# Design review: a minibinder against an Actinomycetes VOC family protein

The target was a VOC family protein from Actinomycetes.

Target sequence: MDVPEHYQHAVIPHIMVDDAAAAIDFYTRAFGASELFRLDGGHGRIVHAEISIEGSTLMLGDPEPPFAPPGATTPVALHVYVPDVDALTERAVAAGAELLAPPADMAYGARQSMLRDPFAHIWIFLTPLDA

Starting binder sequence: SHELLLKVHEQGEYTAKLFEAESEDPNMVKFILRIFRKSDGKEVQKVEYELPKEVGEYRAKRYFIILARSWIEEIEDQ

All structures and rankings here were computed, so they describe the predicted quality of an interface that no experiment has tested.

## The binder helix and its neighboring strands

Round 1 introduced E54L in a binder loop and Y63F and L67E in the helix, and ranked far lower than the parent, the starting design. Glu54 had rested on target Pro4, Tyr63 had hydrogen-bonded to target Glu50, and Leu67 had covered target Leu39 and Val47. The variant could not be placed reliably, leaving its contacts unknown. Removing the hydroxyl and putting a charge against nonpolar residues were both plausible costs.

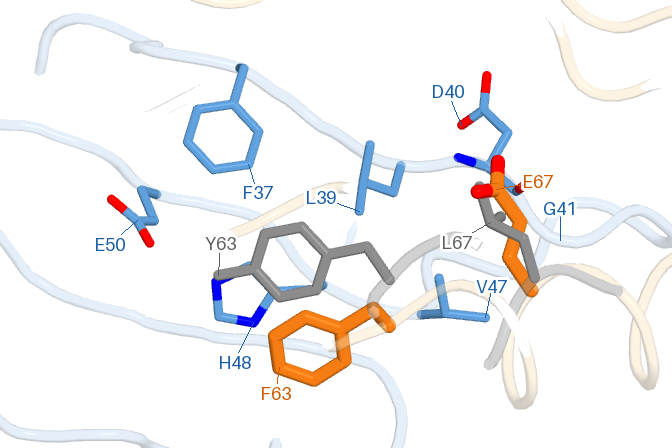
Binder Y63F and L67E near target Phe37, Leu39, Val47, His48 and Glu50, with old side chains in gray, new ones in orange and target residues in blue. Here and below, any dashes link polar atoms that lie close in one sampled model; the text follows the consensus of the predictions, so the two can differ.

The helix substitutions R59K, S70D and E74H ranked higher in round 2 and became the parent. Lys59 kept arginine's contact with target Tyr7, reached Phe37 and formed a salt bridge with Glu50. Ser70 had hydrogen-bonded to the backbone of target Gly41, whereas Asp70 bonded to that of Gly42 and paired with Arg45. His74 also bonded to the Gly42 backbone, replacing a bond to target His43. The new charge pairs may have helped, but no substitution was tested alone.

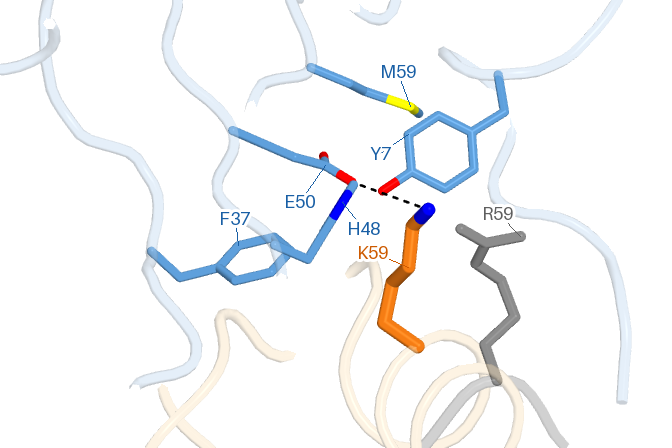
Binder R59K beside target Tyr7, Phe37 and Glu50.

Round 3 added M28R on the third strand and I65K on the helix; it ranked higher again, and both were carried forward. Met28 had made no lasting contact, but the long arginine reached the backbone of target Leu36 with a hydrogen bond. Neither residue at position 65 engaged the target steadily, so the contacts could not explain any contribution from it.

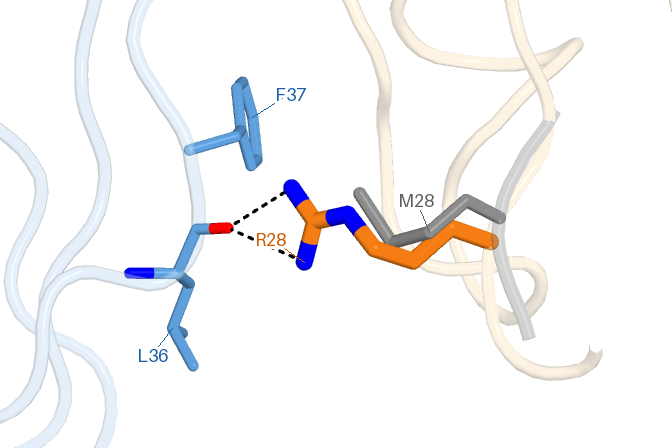
Binder M28R near target Leu36 and Phe37.

## The strands facing target Leu36, Phe37 and Leu39

With Y49N and P52K on the fourth strand, round 4 ranked far lower. Asn49 still touched target Leu39, though with much less nonpolar surface to offer than tyrosine. Pro52 had lain against target Phe37, and Lys52 found no regular partner. Poorer coverage of this hydrophobic patch was a likely cause.

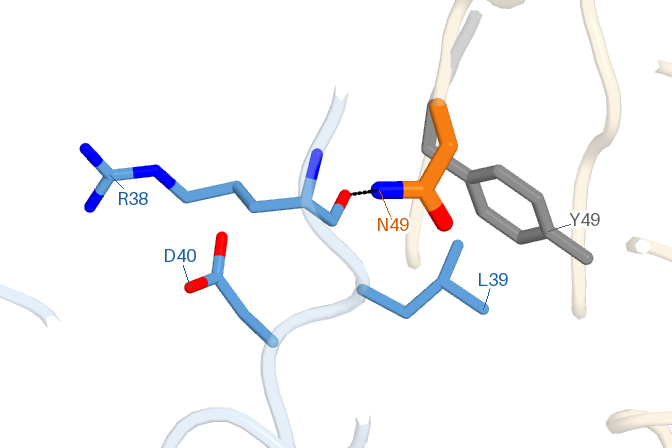
Binder Y49N beside target Arg38, Leu39 and Asp40.

Round 5, R28Q with L51Y, ranked about level, and the parent was retained. Gln28 gave up the bond to target Leu36, while Tyr51 extended leucine's contact with target Phe37 to Leu39. Either the effects offset each other or neither mattered much.

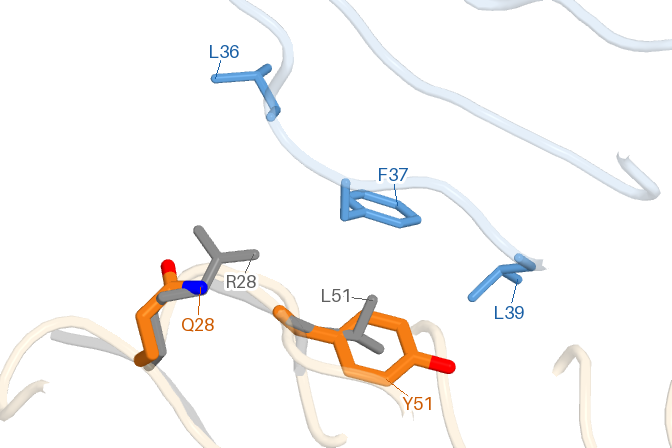
Binder L51Y and R28Q near target Leu36, Phe37 and Leu39.

## The helix, from the target's N-terminus to its glycine turn

Y58H and Y63T, both on the helix, left round 6 ranked lower. Tyr58 had spread across target Met1, Val3, Pro4 and Tyr7, but histidine reached only Pro4 and Tyr7. Thr63 still touched target Leu39 and His48 without tyrosine's hydrogen bond to His48. The smaller side chains probably fitted this surface less fully.

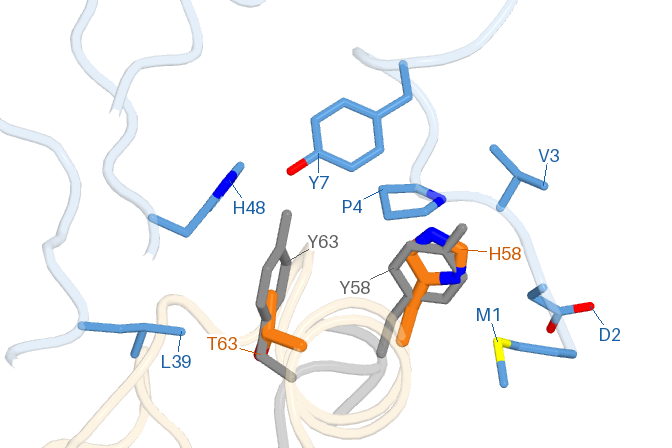
Binder Y58H and Y63T with target Met1, Val3, Pro4, Tyr7, Leu39 and His48.

In round 7, K59A, D70L and H74E made little difference to the ranking and were not kept. Ala59 retained only the contact with target Phe37, Leu70 lay against target Gly41 and Arg45, and Glu74 shifted the backbone hydrogen bond from target Gly42 to His43. The salt bridges from round 2 were both gone, suggesting that they were dispensable or that Glu74 and new strand contacts compensated.

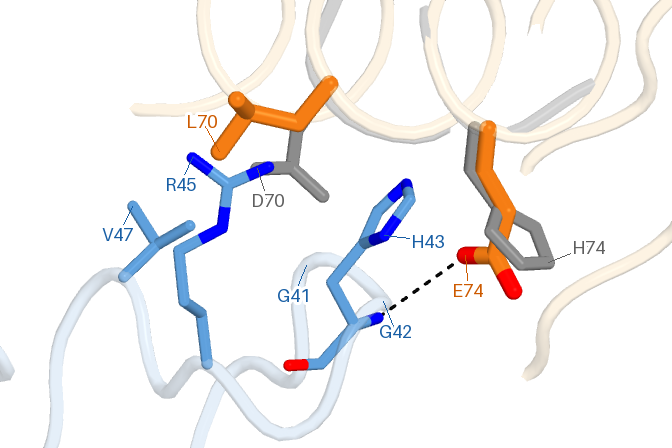
Binder D70L and H74E beside target Gly41, Gly42, His43 and Arg45.

Round 8 combined L51M, Y58E and W71E and ranked lower. Met51 kept the strand's contact with target Phe37 and added Leu39, but Glu58 touched only target Met1. Further along the helix, Trp71 had covered target Gly41 and Gly42 and hydrogen-bonded to the Asp40 backbone; glutamate merely grazed the glycines. Glycine leaves the backbone exposed to a flat ring, which may explain why tryptophan suited this turn.

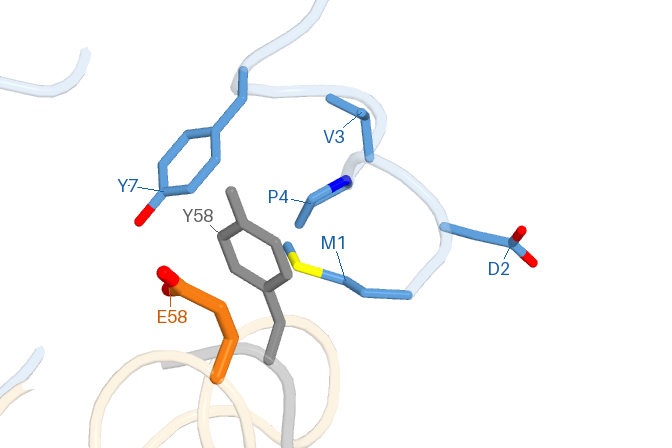
Binder Y58E near target Met1, Val3, Pro4 and Tyr7.

A far lower ranking followed V55S and L67E in round 9. From the loop before the helix, Val55 had touched target Pro4, Tyr7 and Phe37, whereas the small, polar serine kept only Pro4. Leu67 had rested on target Val47, and Glu67 hardly met the surface. L67E had also appeared in the steep drop of round 1, pointing to a need for nonpolar character there, though it was never isolated.

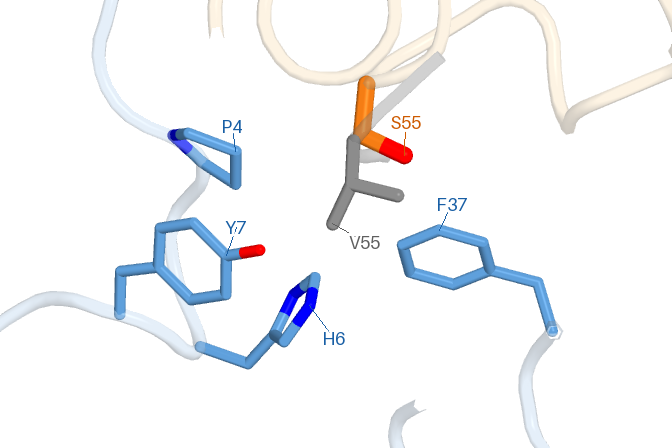
Binder V55S beside target Pro4, Tyr7 and Phe37.

Round 10 brought in Y49V, E54I and D70Y, and ranked lower than the parent. Val49 stayed on target Leu39, and Ile54 settled against target His6, which glutamate had only brushed. Tyr70 traded the salt bridge for hydrogen bonds to target Arg45 and Glu64. Elsewhere, binder Arg28, His74 and Asp77 lost their hydrogen bonds to the target, so the bulky ring may have shifted the fit; the smaller residue at 49 was another candidate.

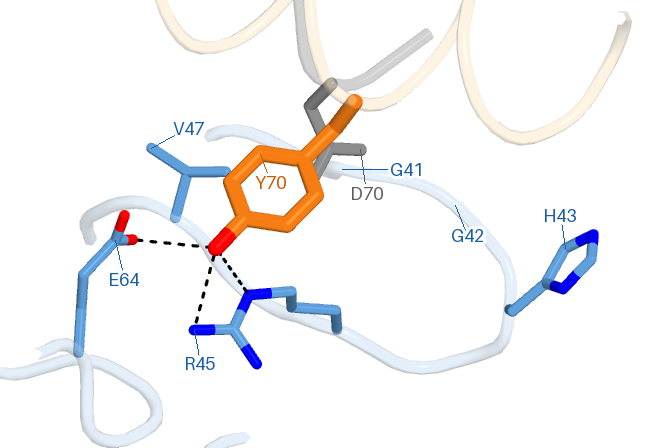
Binder D70Y among target Gly41, Arg45, Val47 and Glu64.

## The surface around target Phe37 and Glu50

L51K and Y63E also ranked lower, in round 11. Lys51 kept leucine's contact with target Phe37 but brought a charge to a nonpolar spot. Glu63 lost tyrosine's packing and hydrogen bond with target His48 and sat near target Glu50, where like charges would be expected to repel.

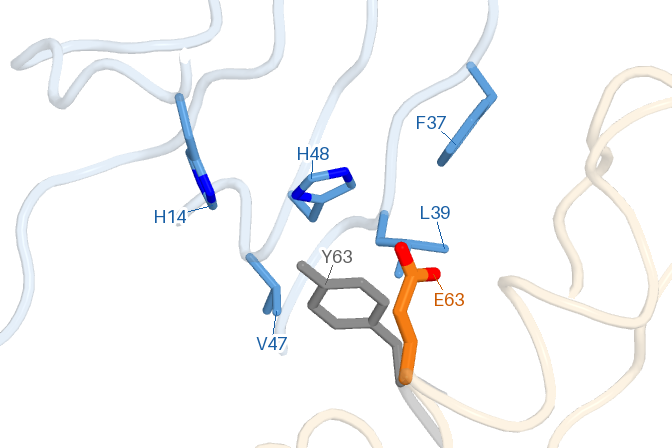
Binder Y63E near target Leu39, Val47 and His48.

Round 12, Y58E with K59R, ranked roughly even with the parent and was set aside. Glu58 again kept only target Met1. Arg59 preserved the salt bridge to target Glu50 and the Phe37 contact, and hydrogen-bonded to Tyr7. Tyr58 therefore looked replaceable, at least alongside Arg59, shifting suspicion for rounds 6 and 8 toward the other substitutions.

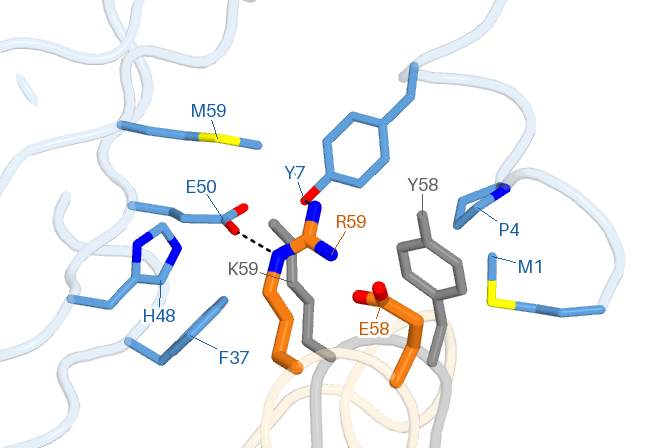
Binder K59R and Y58E with target Met1, Pro4, Tyr7, Phe37 and Glu50.

K59D and H74E ranked higher in round 13, giving a new parent. Asp59 stayed against target Tyr7 and Phe37 and hydrogen-bonded to Tyr7, but replaced the salt bridge with a like charge near Glu50. Glu74 bonded to the backbone of target His43 instead of Gly42. Binder Tyr49 also gained a bond to the target Asp40 backbone, and binder Leu51 reached target Leu39. Similar strand contacts had appeared in rounds 7 and 12 without a gain, so the contacts only partly explained the result.

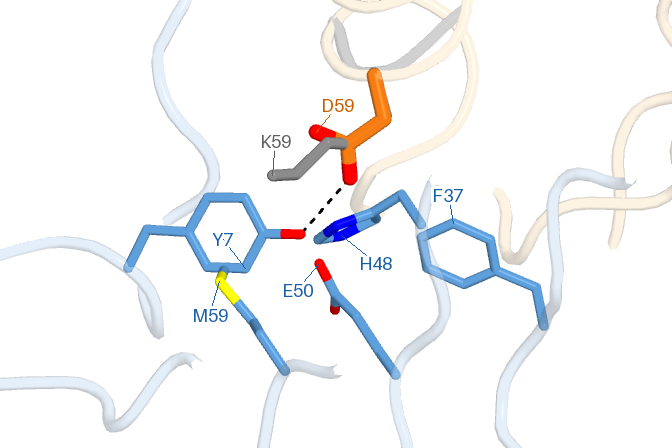
Binder K59D beside target Tyr7, Phe37 and Glu50.

Round 14 made E50Y and L51F on the binder's fourth strand and D77E at the helix end, and ranked lower. Tyr50, like the glutamate before it, scarcely reached target Phe37. Phe51 touched target Phe37 and Leu39 as leucine had, and Glu77 kept the hydrogen bond to target His43 while adding packing. The contacts did not account for the drop.

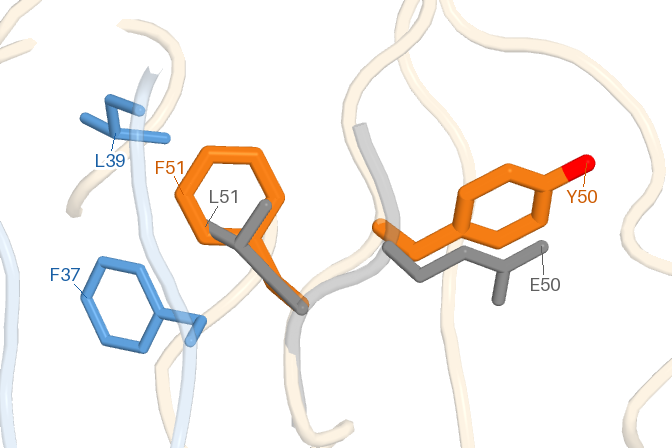
Binder L51F and E50Y near target Phe37 and Leu39.

The ranking was essentially unchanged by H9Y and D59K in round 15, so the parent stood. Position 9, on the first strand, made no lasting contact in either form. Lys59 exchanged the hydrogen bond to target Tyr7 for the salt bridge to Glu50. The charge at 59 thus seemed to matter little, hinting that Glu74 had contributed to the gain in round 13.

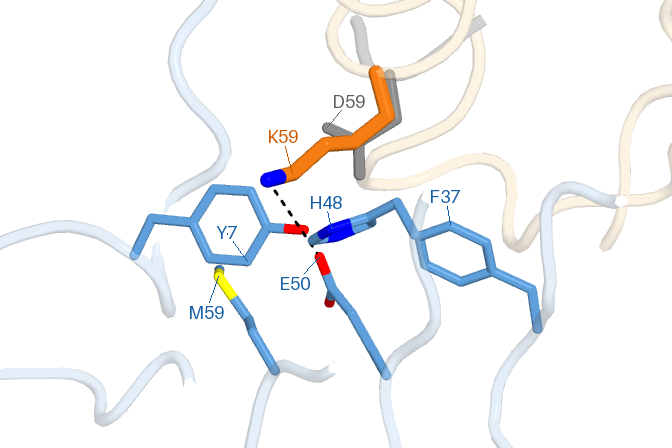
Binder D59K beside target Tyr7, Phe37 and Glu50.

## Target Met1 and the glycine turn

Round 16 paired the helix substitutions K61Q and W71E and ranked far lower. Gln61 touched target Met1 just as lysine had. Glu71 lost tryptophan's backbone hydrogen bond and nearly all its contact with target Asp40, Gly41 and Gly42, and binder Tyr49 no longer packed against Asp40. Together with round 8, this made the loss of Trp71 the likelier cause.

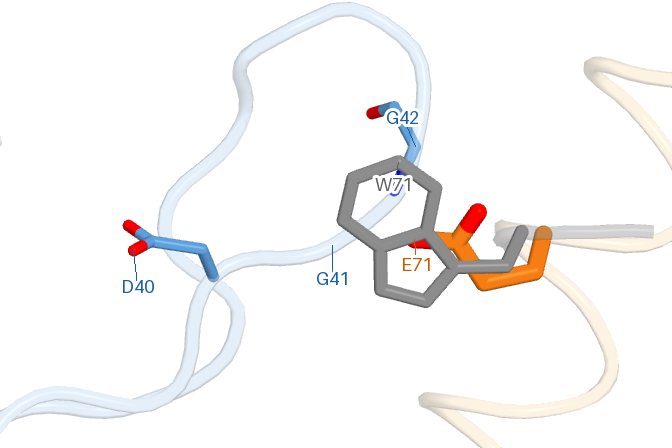
Binder W71E beside target Asp40, Gly41 and Gly42.

## What the target asks of a binder

The best design was that of round 13, which ranked far higher than the start and had a confidently predicted interface. It carried M28R, R59D, I65K and S70D, with position 74 back at its original glutamate.

Best binder sequence: SHELLLKVHEQGEYTAKLFEAESEDPNRVKFILRIFRKSDGKEVQKVEYELPKEVGEYDAKRYFKILARDWIEEIEDQ

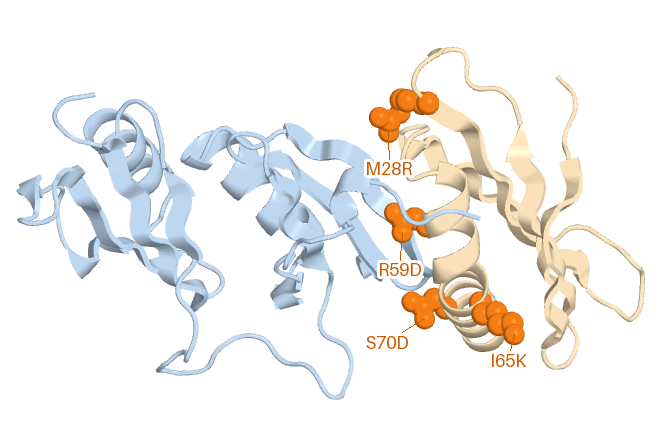
The whole complex, with the target in pale blue, the binder in pale orange and side chains that differ from the start as orange spheres.

The predictions favored nonpolar coverage of target Phe37, Leu39 and Val47, supplied by binder Tyr49, Leu51, Pro52, Val55 and Leu67. They also favored large aromatics able to hydrogen-bond: binder Tyr63 against target Leu39 and His48, and binder Trp71 across the target's Asp40 to Gly42 turn. Because substitutions always came in groups, these assignments remained inferences.

Polar residues suited the rim, with binder Arg28 at the target Leu36 backbone, binder Asp70 at target Arg45, and binder Glu74 and Asp77 at target His43. Binder position 59 accepted either charge, and no salt bridge appeared essential. The changes the predictions most argued against were glutamate at binder positions 63, 67 or 71, and smaller or charged replacements for the residues covering the target's hydrophobic patch.